# Side-chain swaps in an antibody Fv designed against N-carbamoyl-L-amino acid hydrolase

The target is N-carbamoyl-L-amino acid hydrolase from Gammaproteobacteria, possibly a single domain of it: MVEAINGARRLNCRFTGEAGHAGTVPMLHRKDALAAAAEWMVQVENLTRQRGGNLVATVGTLRCAPGAVNVIPGEVQLTLDIRARRMRR

The starting Fv has a heavy chain (HC) and a light chain (LC), each numbered sequentially: VH: EVQLVESGGNLVQPGGSLRLSCEVSGFLLSNLIISWVRQAPGQGLEWLSIINLSGATIYAESVKDRFTISRPDSKNTLYLQMNSLRAEDTGTYFCARPRSFVLLSFGVWGQGTTVTVSS VL: DIQMTQSPSSLSASVGDRVTITCQASQDTFFGVNWYQQKPGKAPKLLIYGDTKRNTGVSSKFSGSGSGTHFTLTISSLQPEDIATYYCQQSFLPLTSFGGGTKVEIK

All structures and outcomes below are computational predictions, and none has been checked by experiment.

## CDR-H2, CDR-H3 and CDR-L1

The first variant, HC I58V, probably binds the target more tightly than the starting design. Both isoleucine and valine at this CDR-H2 position rest against Phe15 on a target strand. Valine keeps the branched, nonpolar shape with one carbon fewer, although the unchanged contact does not explain the gain. This variant becomes the parent sequence, the best design so far and the basis for the next swap.

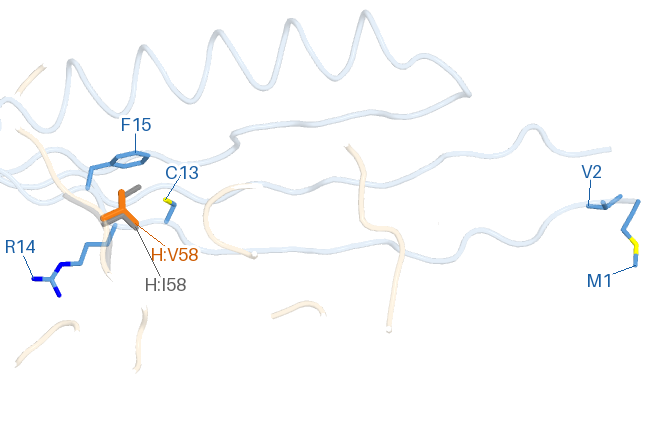
HC I58V beside target Cys13, Arg14 and Phe15, with the old side chain gray, the new one orange and target residues blue. Dashes in these pictures mark polar contacts in a single prediction; only those that persist from model to model count as bonds in the text.

For HC F101D/LC F30W, the predicted verdict is a severely impaired binder. HC Phe101 in CDR-H3 lies among target Phe15, Ala36, Glu39 and Trp40, whereas aspartate only grazes Gln43. In CDR-L1, tryptophan keeps the contacts of LC Phe30 and adds target Gly7, Arg83 and Ala84. The binder shifts, and HC Asn52 loses its hydrogen bond to target Glu39. Putting a charge into a largely nonpolar site is a plausible cause, but the two swaps are not separated.

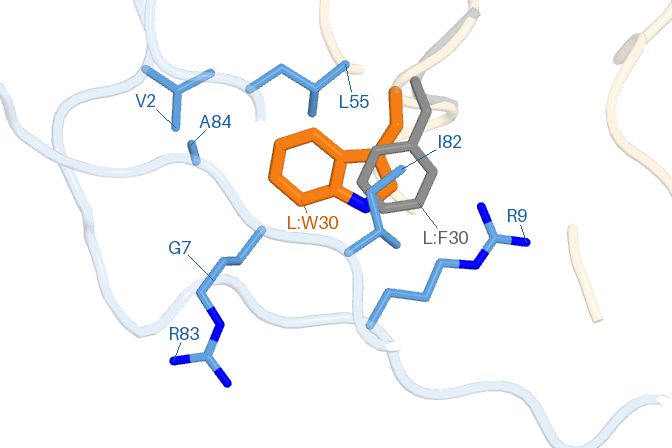
LC F30W with target Gly7, Arg9, Leu55, Ile82, Arg83 and Ala84.

Compared with the parent sequence, LC F30Y is predicted to be about equivalent. Like phenylalanine, tyrosine contacts target Arg9, Leu55 and Ile82, and its backbone hydrogen-bonds to Arg51. The added hydroxyl finds no partner, and the parent sequence keeps Phe30.

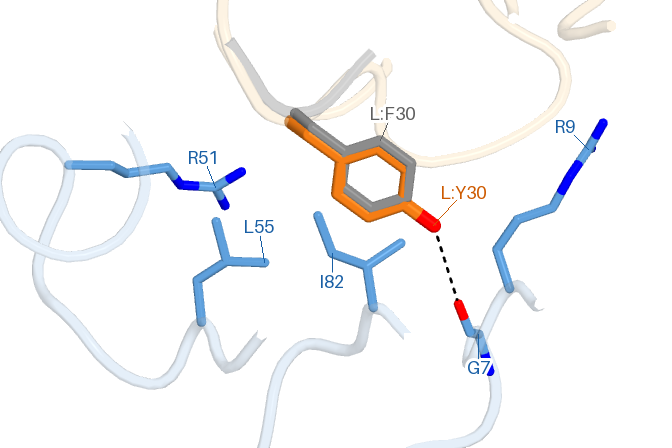
LC F30Y with target Arg9, Arg51, Leu55 and Ile82.

## CDR-H2 and the CDR3 loops

HC G55A/LC P94G probably leaves the Fv binding far less tightly. In the parent sequence, HC Gly55 skims target Arg30 and Lys31, while LC Pro94 in CDR-L3 meets Leu11 and Cys13. The variant cannot be placed reliably on the target, so its contacts are unknown. Removing glycine can strain a turn and removing proline can loosen a loop, and either could matter here.

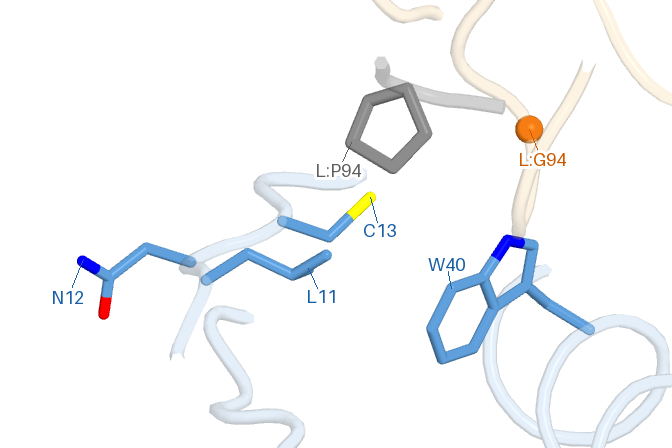
LC P94G, laid onto the earlier design's pose, with target Leu11, Cys13 and Trp40.

The HC S54D/HC F101N variant is judged a much poorer binder in the prediction. Aspartate at HC 54 retains serine's backbone hydrogen bond with target Asp32 and reaches Ala35 and Ala36, but brings a negative charge close to Glu39. Asparagine at HC 101 touches target Trp40 and hydrogen-bonds to Gln43, giving up Phe15, Ala36 and Glu39. The bond from HC Asn52 to target Glu39 also disappears. Charge repulsion and loss of the aromatic ring may both contribute.

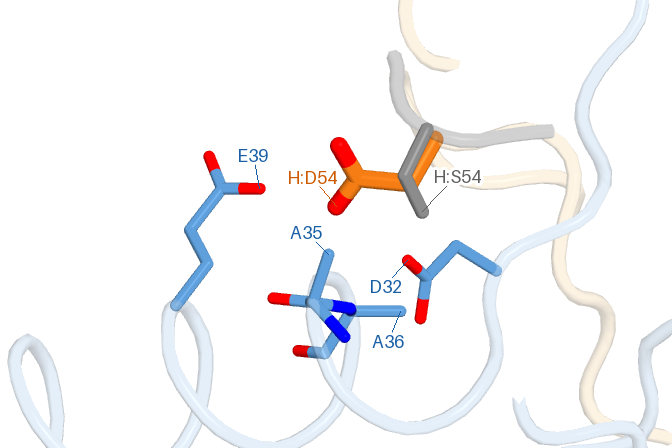
HC S54D with target Asp32, Ala35, Ala36 and Glu39.

Set against the parent sequence, HC G55L is computed to be worse. Leucine makes a fuller contact with target Lys31 than glycine does, but neighbouring HC Ser54 loses a hydrogen bond to the backbone of target Asp32. This stretch of CDR-H2 may need the conformational freedom of glycine, which would also fit the earlier variant containing alanine.

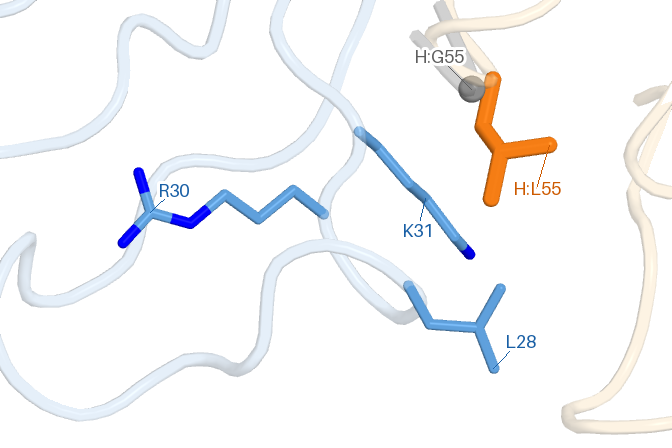
HC G55L with target Leu28, Arg30 and Lys31.

HC T57S probably tightens binding. Threonine makes two hydrogen bonds to the backbone of target Thr16, one through its own backbone and one through its side chain, and serine keeps only the first. The contacts therefore do not account for the improvement, though an unbranched residue might settle more easily against the target strand. Ser57 joins Val58 in the parent sequence.

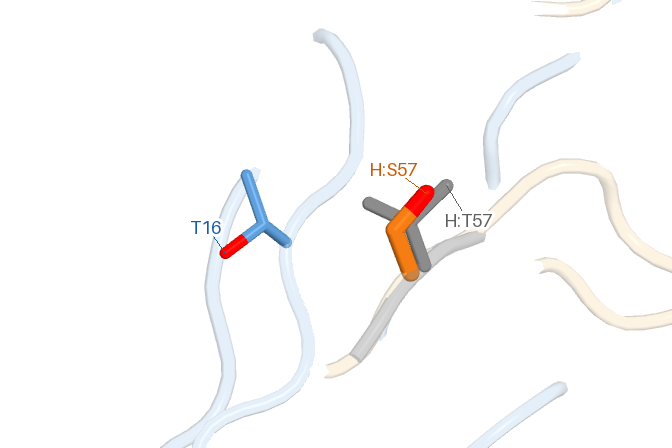
HC T57S with target Thr16.

The predicted verdict on HC V58P is a strongly impaired binder. Proline still meets target Phe15, but HC Asn52 loses contact with target Ala36 as HC Ser54 moves against Ala35 and Ala36. Isoleucine and valine both suit an extended backbone, whereas proline restricts it and lacks an amide hydrogen. The swap may thus distort CDR-H2 right beside its backbone pairing with the target.

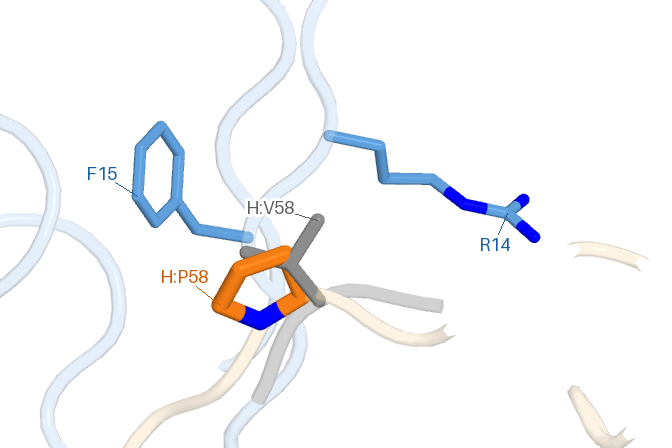
HC V58P with target Arg14 and Phe15.

## CDR-L3 and the surface around target Trp40

Relative to the parent sequence, HC N52H/LC P94F is predicted to be better. Histidine preserves asparagine's contact with target Ala36 and hydrogen bond to Glu39, and also lies against that glutamate. Phenylalanine at LC 94 keeps target Cys13 and trades Leu11 for the rings of Phe15 and Trp40. HC Ser54, Ala56 and Tyr59 gain contacts with target Asp32, Ala33 and Thr16, respectively, while LC Leu93 loses its backbone hydrogen bond to target Trp40. Fuller packing may explain the gain, but neither swap can claim it alone. Both enter the parent sequence.

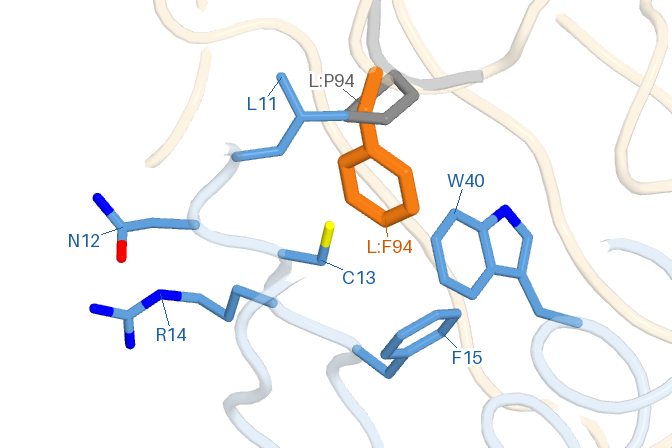
LC P94F with target Leu11, Cys13, Phe15 and Trp40.

LC F92L/LC F94P probably leaves binding about as tight as before. LC Phe92 covers target Trp40, Val44 and Leu80, while leucine merely brushes Leu11. The restored proline returns to target Leu11 and Cys13, and LC Leu93 recovers its bond to target Trp40. Gains may offset losses, but evidently neither ring is indispensable in this combination. The parent sequence is retained.

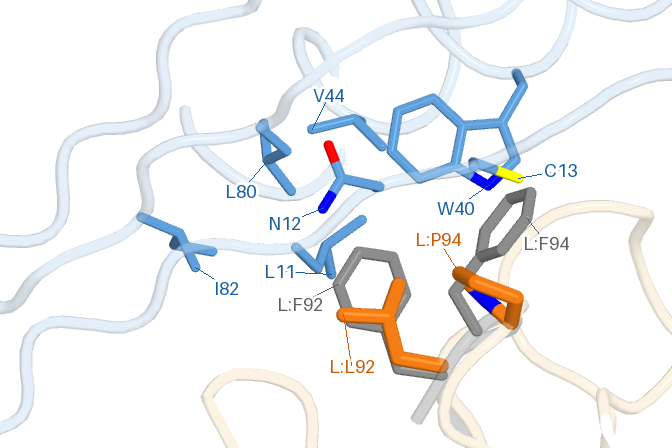
LC F92L/LC F94P with target Leu11, Cys13, Trp40, Val44 and Leu80.

LC F94M is assessed as an equivalent binder in the prediction and is not carried forward. Methionine reaches the same target residues as phenylalanine: Cys13, Phe15 and Trp40. The site appears to accept nonpolar side chains of several shapes, aromatic or otherwise.

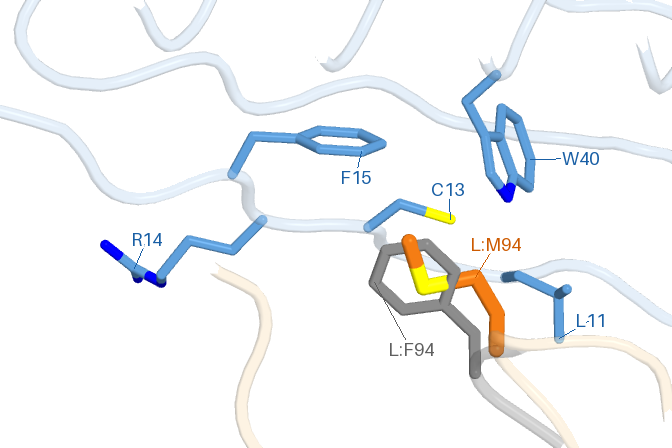
LC F94M with target Cys13, Phe15 and Trp40.

Against the parent sequence, HC L103V/LC L93K is computed to be far worse. Valine in CDR-H3 keeps little of leucine's contact with target Leu47. Lysine presses against target Trp40, which LC Leu93 only grazes, and so brings a charge to a nonpolar patch. The heavy chain also readjusts, with Phe101 leaving target Phe15 and Tyr59 leaving target Thr16. This variant alone cannot show which swap is responsible.

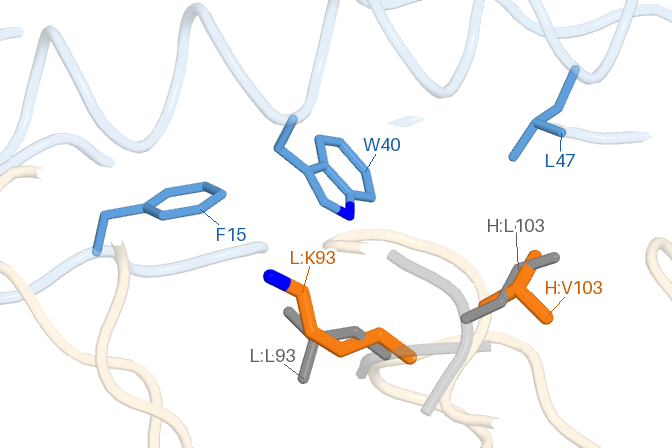
HC L103V/LC L93K with target Phe15, Trp40 and Leu47.

LC L95D probably binds about as tightly as the parent sequence. Aspartate keeps leucine's contact with target Leu11 and adds a salt bridge to Arg9. The cost of stripping water from the two charges may cancel the benefit of pairing them, and the swap is not adopted.

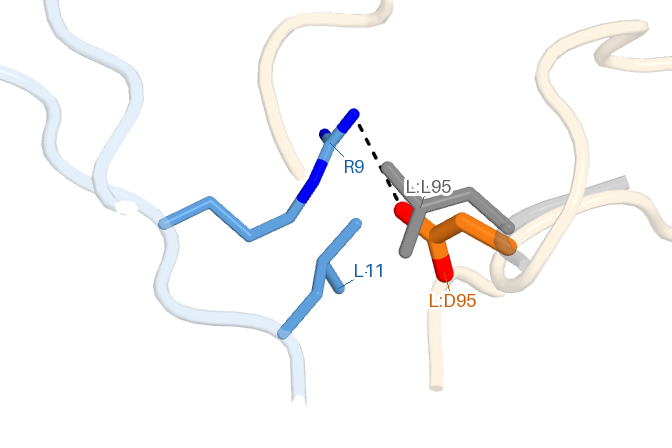
LC L95D with target Arg9 and Leu11.

For LC L95H, the predicted verdict is an equivalent binder. Histidine makes only slight contact with target Arg9 and Leu11, while LC Phe92 picks up target Leu11, as it does in the aspartate variant. Since three dissimilar side chains perform alike, LC 95 seems to contribute little. Leucine stays.

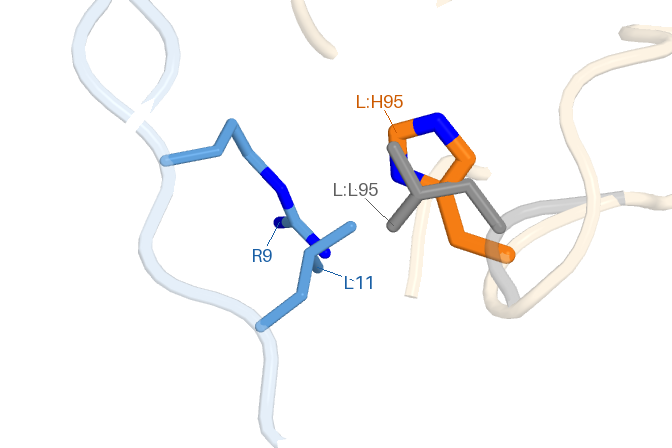
LC L95H with target Arg9 and Leu11.

## The loops facing the target's helices

On its own, HC L103V is predicted to match the parent sequence, which remains unchanged. The contact with target Leu47 again fades, and HC Val102 gains one with target Val44. Because the shorter side chain is tolerated here, the large loss with HC L103V/LC L93K points to the lysine, either alone or in combination with valine.

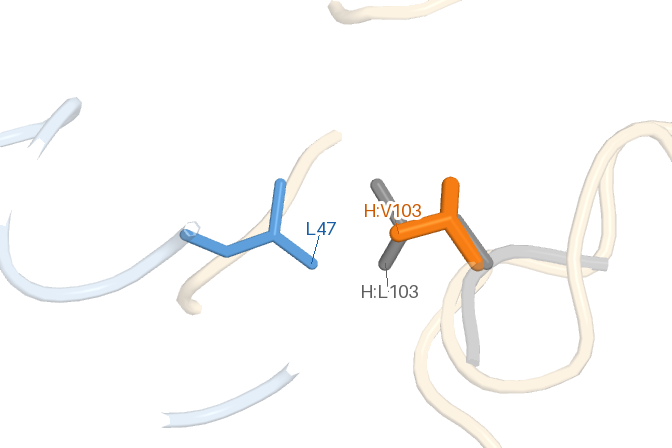
HC L103V with target Leu47.

HC A56V/LC L95M probably weakens binding. HC Ala56 touches only target Ala33, whereas valine also meets Phe15, Lys31, Asp32 and Ala36. HC Ser57 gains a hydrogen bond to target Thr16, but HC Ser54 loses both of its bonds to target Asp32. Methionine at LC 95 simply keeps the contact with target Leu11. Given the tolerance of LC 95, crowding by valine is the likelier cause, although it is not tested alone.

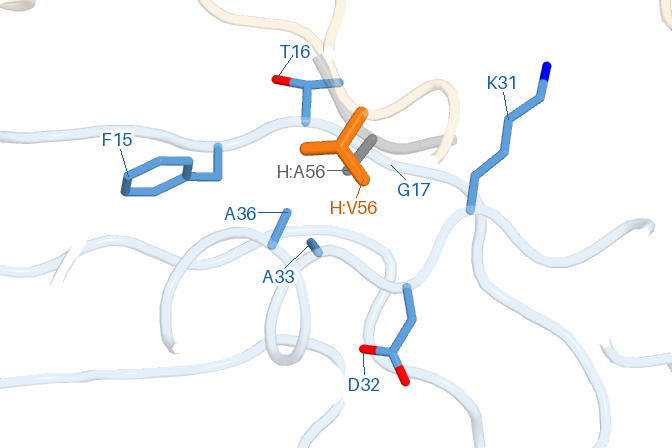
HC A56V with target Phe15, Lys31, Asp32, Ala33 and Ala36.

The HC G55L/HC L103F variant is judged an impaired binder in the prediction. Leucine at HC 55 again reaches target Lys31, and phenylalanine at HC 103, despite its size, has less contact with target Leu47 than leucine does. HC Ser54 no longer nestles against target Asp32, and HC Tyr59 leaves target Thr16. The result agrees with the earlier loss from HC G55L alone, leaving the effect of phenylalanine uncertain.

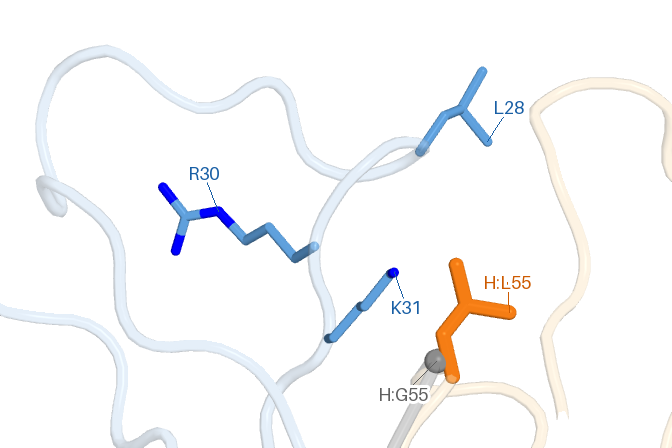
HC G55L with target Leu28, Arg30 and Lys31.

Compared with the parent sequence, LC F31Y is computed to be about equivalent. Tyrosine keeps phenylalanine's contacts with target Leu47, Thr48, Leu55 and Ile82, and adds a hydrogen bond to Thr48 and a backbone bond to Arg51. LC Asp51 also forms a salt bridge with target Arg51. These polar additions may only replace bonds to water, and the swap is not kept.

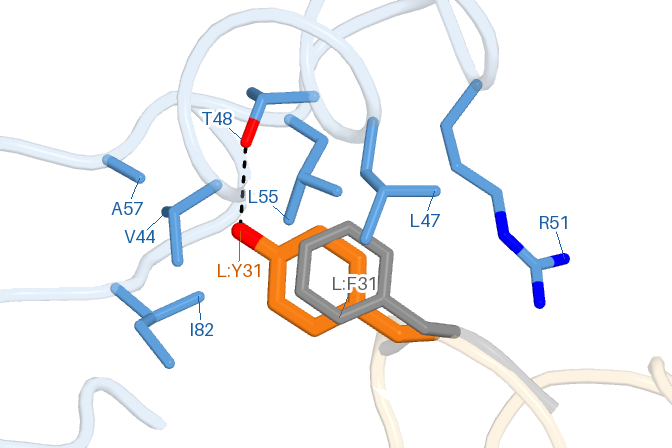
LC F31Y with target Leu47, Thr48, Arg51, Leu55 and Ile82.

## The interface as a whole

The best design is the HC N52H/LC P94F variant, which also inherits HC I58V and HC T57S. It has a confidently modelled interface and is predicted to bind far better than the starting Fv.

Its sequence is: VH: EVQLVESGGNLVQPGGSLRLSCEVSGFLLSNLIISWVRQAPGQGLEWLSIIHLSGASVYAESVKDRFTISRPDSKNTLYLQMNSLRAEDTGTYFCARPRSFVLLSFGVWGQGTTVTVSS VL: DIQMTQSPSSLSASVGDRVTITCQASQDTFFGVNWYQQKPGKAPKLLIYGDTKRNTGVSSKFSGSGSGTHFTLTISSLQPEDIATYYCQQSFLFLTSFGGGTKVEIK

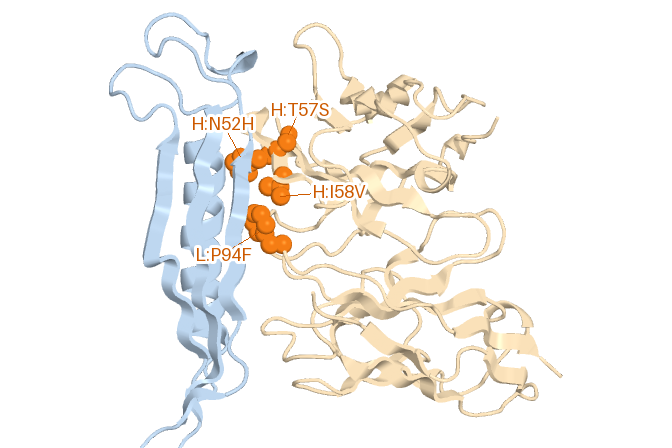
The final complex, with the target pale blue, the binder pale orange and side chains that differ from the start shown as orange spheres.

The predictions favor nonpolar coverage of the target's helix and strand surface. HC Phe101 and Val102, with LC Phe92 and Phe94, surround target Trp40, while LC Phe30 and Phe31 cover target Leu55 and Ile82. An aromatic ring appears best at HC 101, although its replacements are only tested alongside other swaps. Phenylalanine or tyrosine serves at LC 30 and 31, and phenylalanine or methionine at LC 94. LC 95 and HC 103 are more forgiving.

In CDR-H2, the predictions favor small residues that preserve the backbone hydrogen bonds to target Asp32 and Thr16: Ser54, Gly55, Ala56 and Ser57. These are flanked by HC Val58 against target Phe15 and by a hydrogen-bond donor at HC 52, here histidine, facing target Glu39.

Extra polar contacts from LC 31 or 95 bring no clear predicted gain. The swaps to avoid are added bulk at HC 55 and proline at HC 58. On the less direct evidence of paired swaps, the predictions also disfavor valine at HC 56, an acid at HC 54, small polar residues at HC 101, lysine at LC 93 and glycine at LC 94.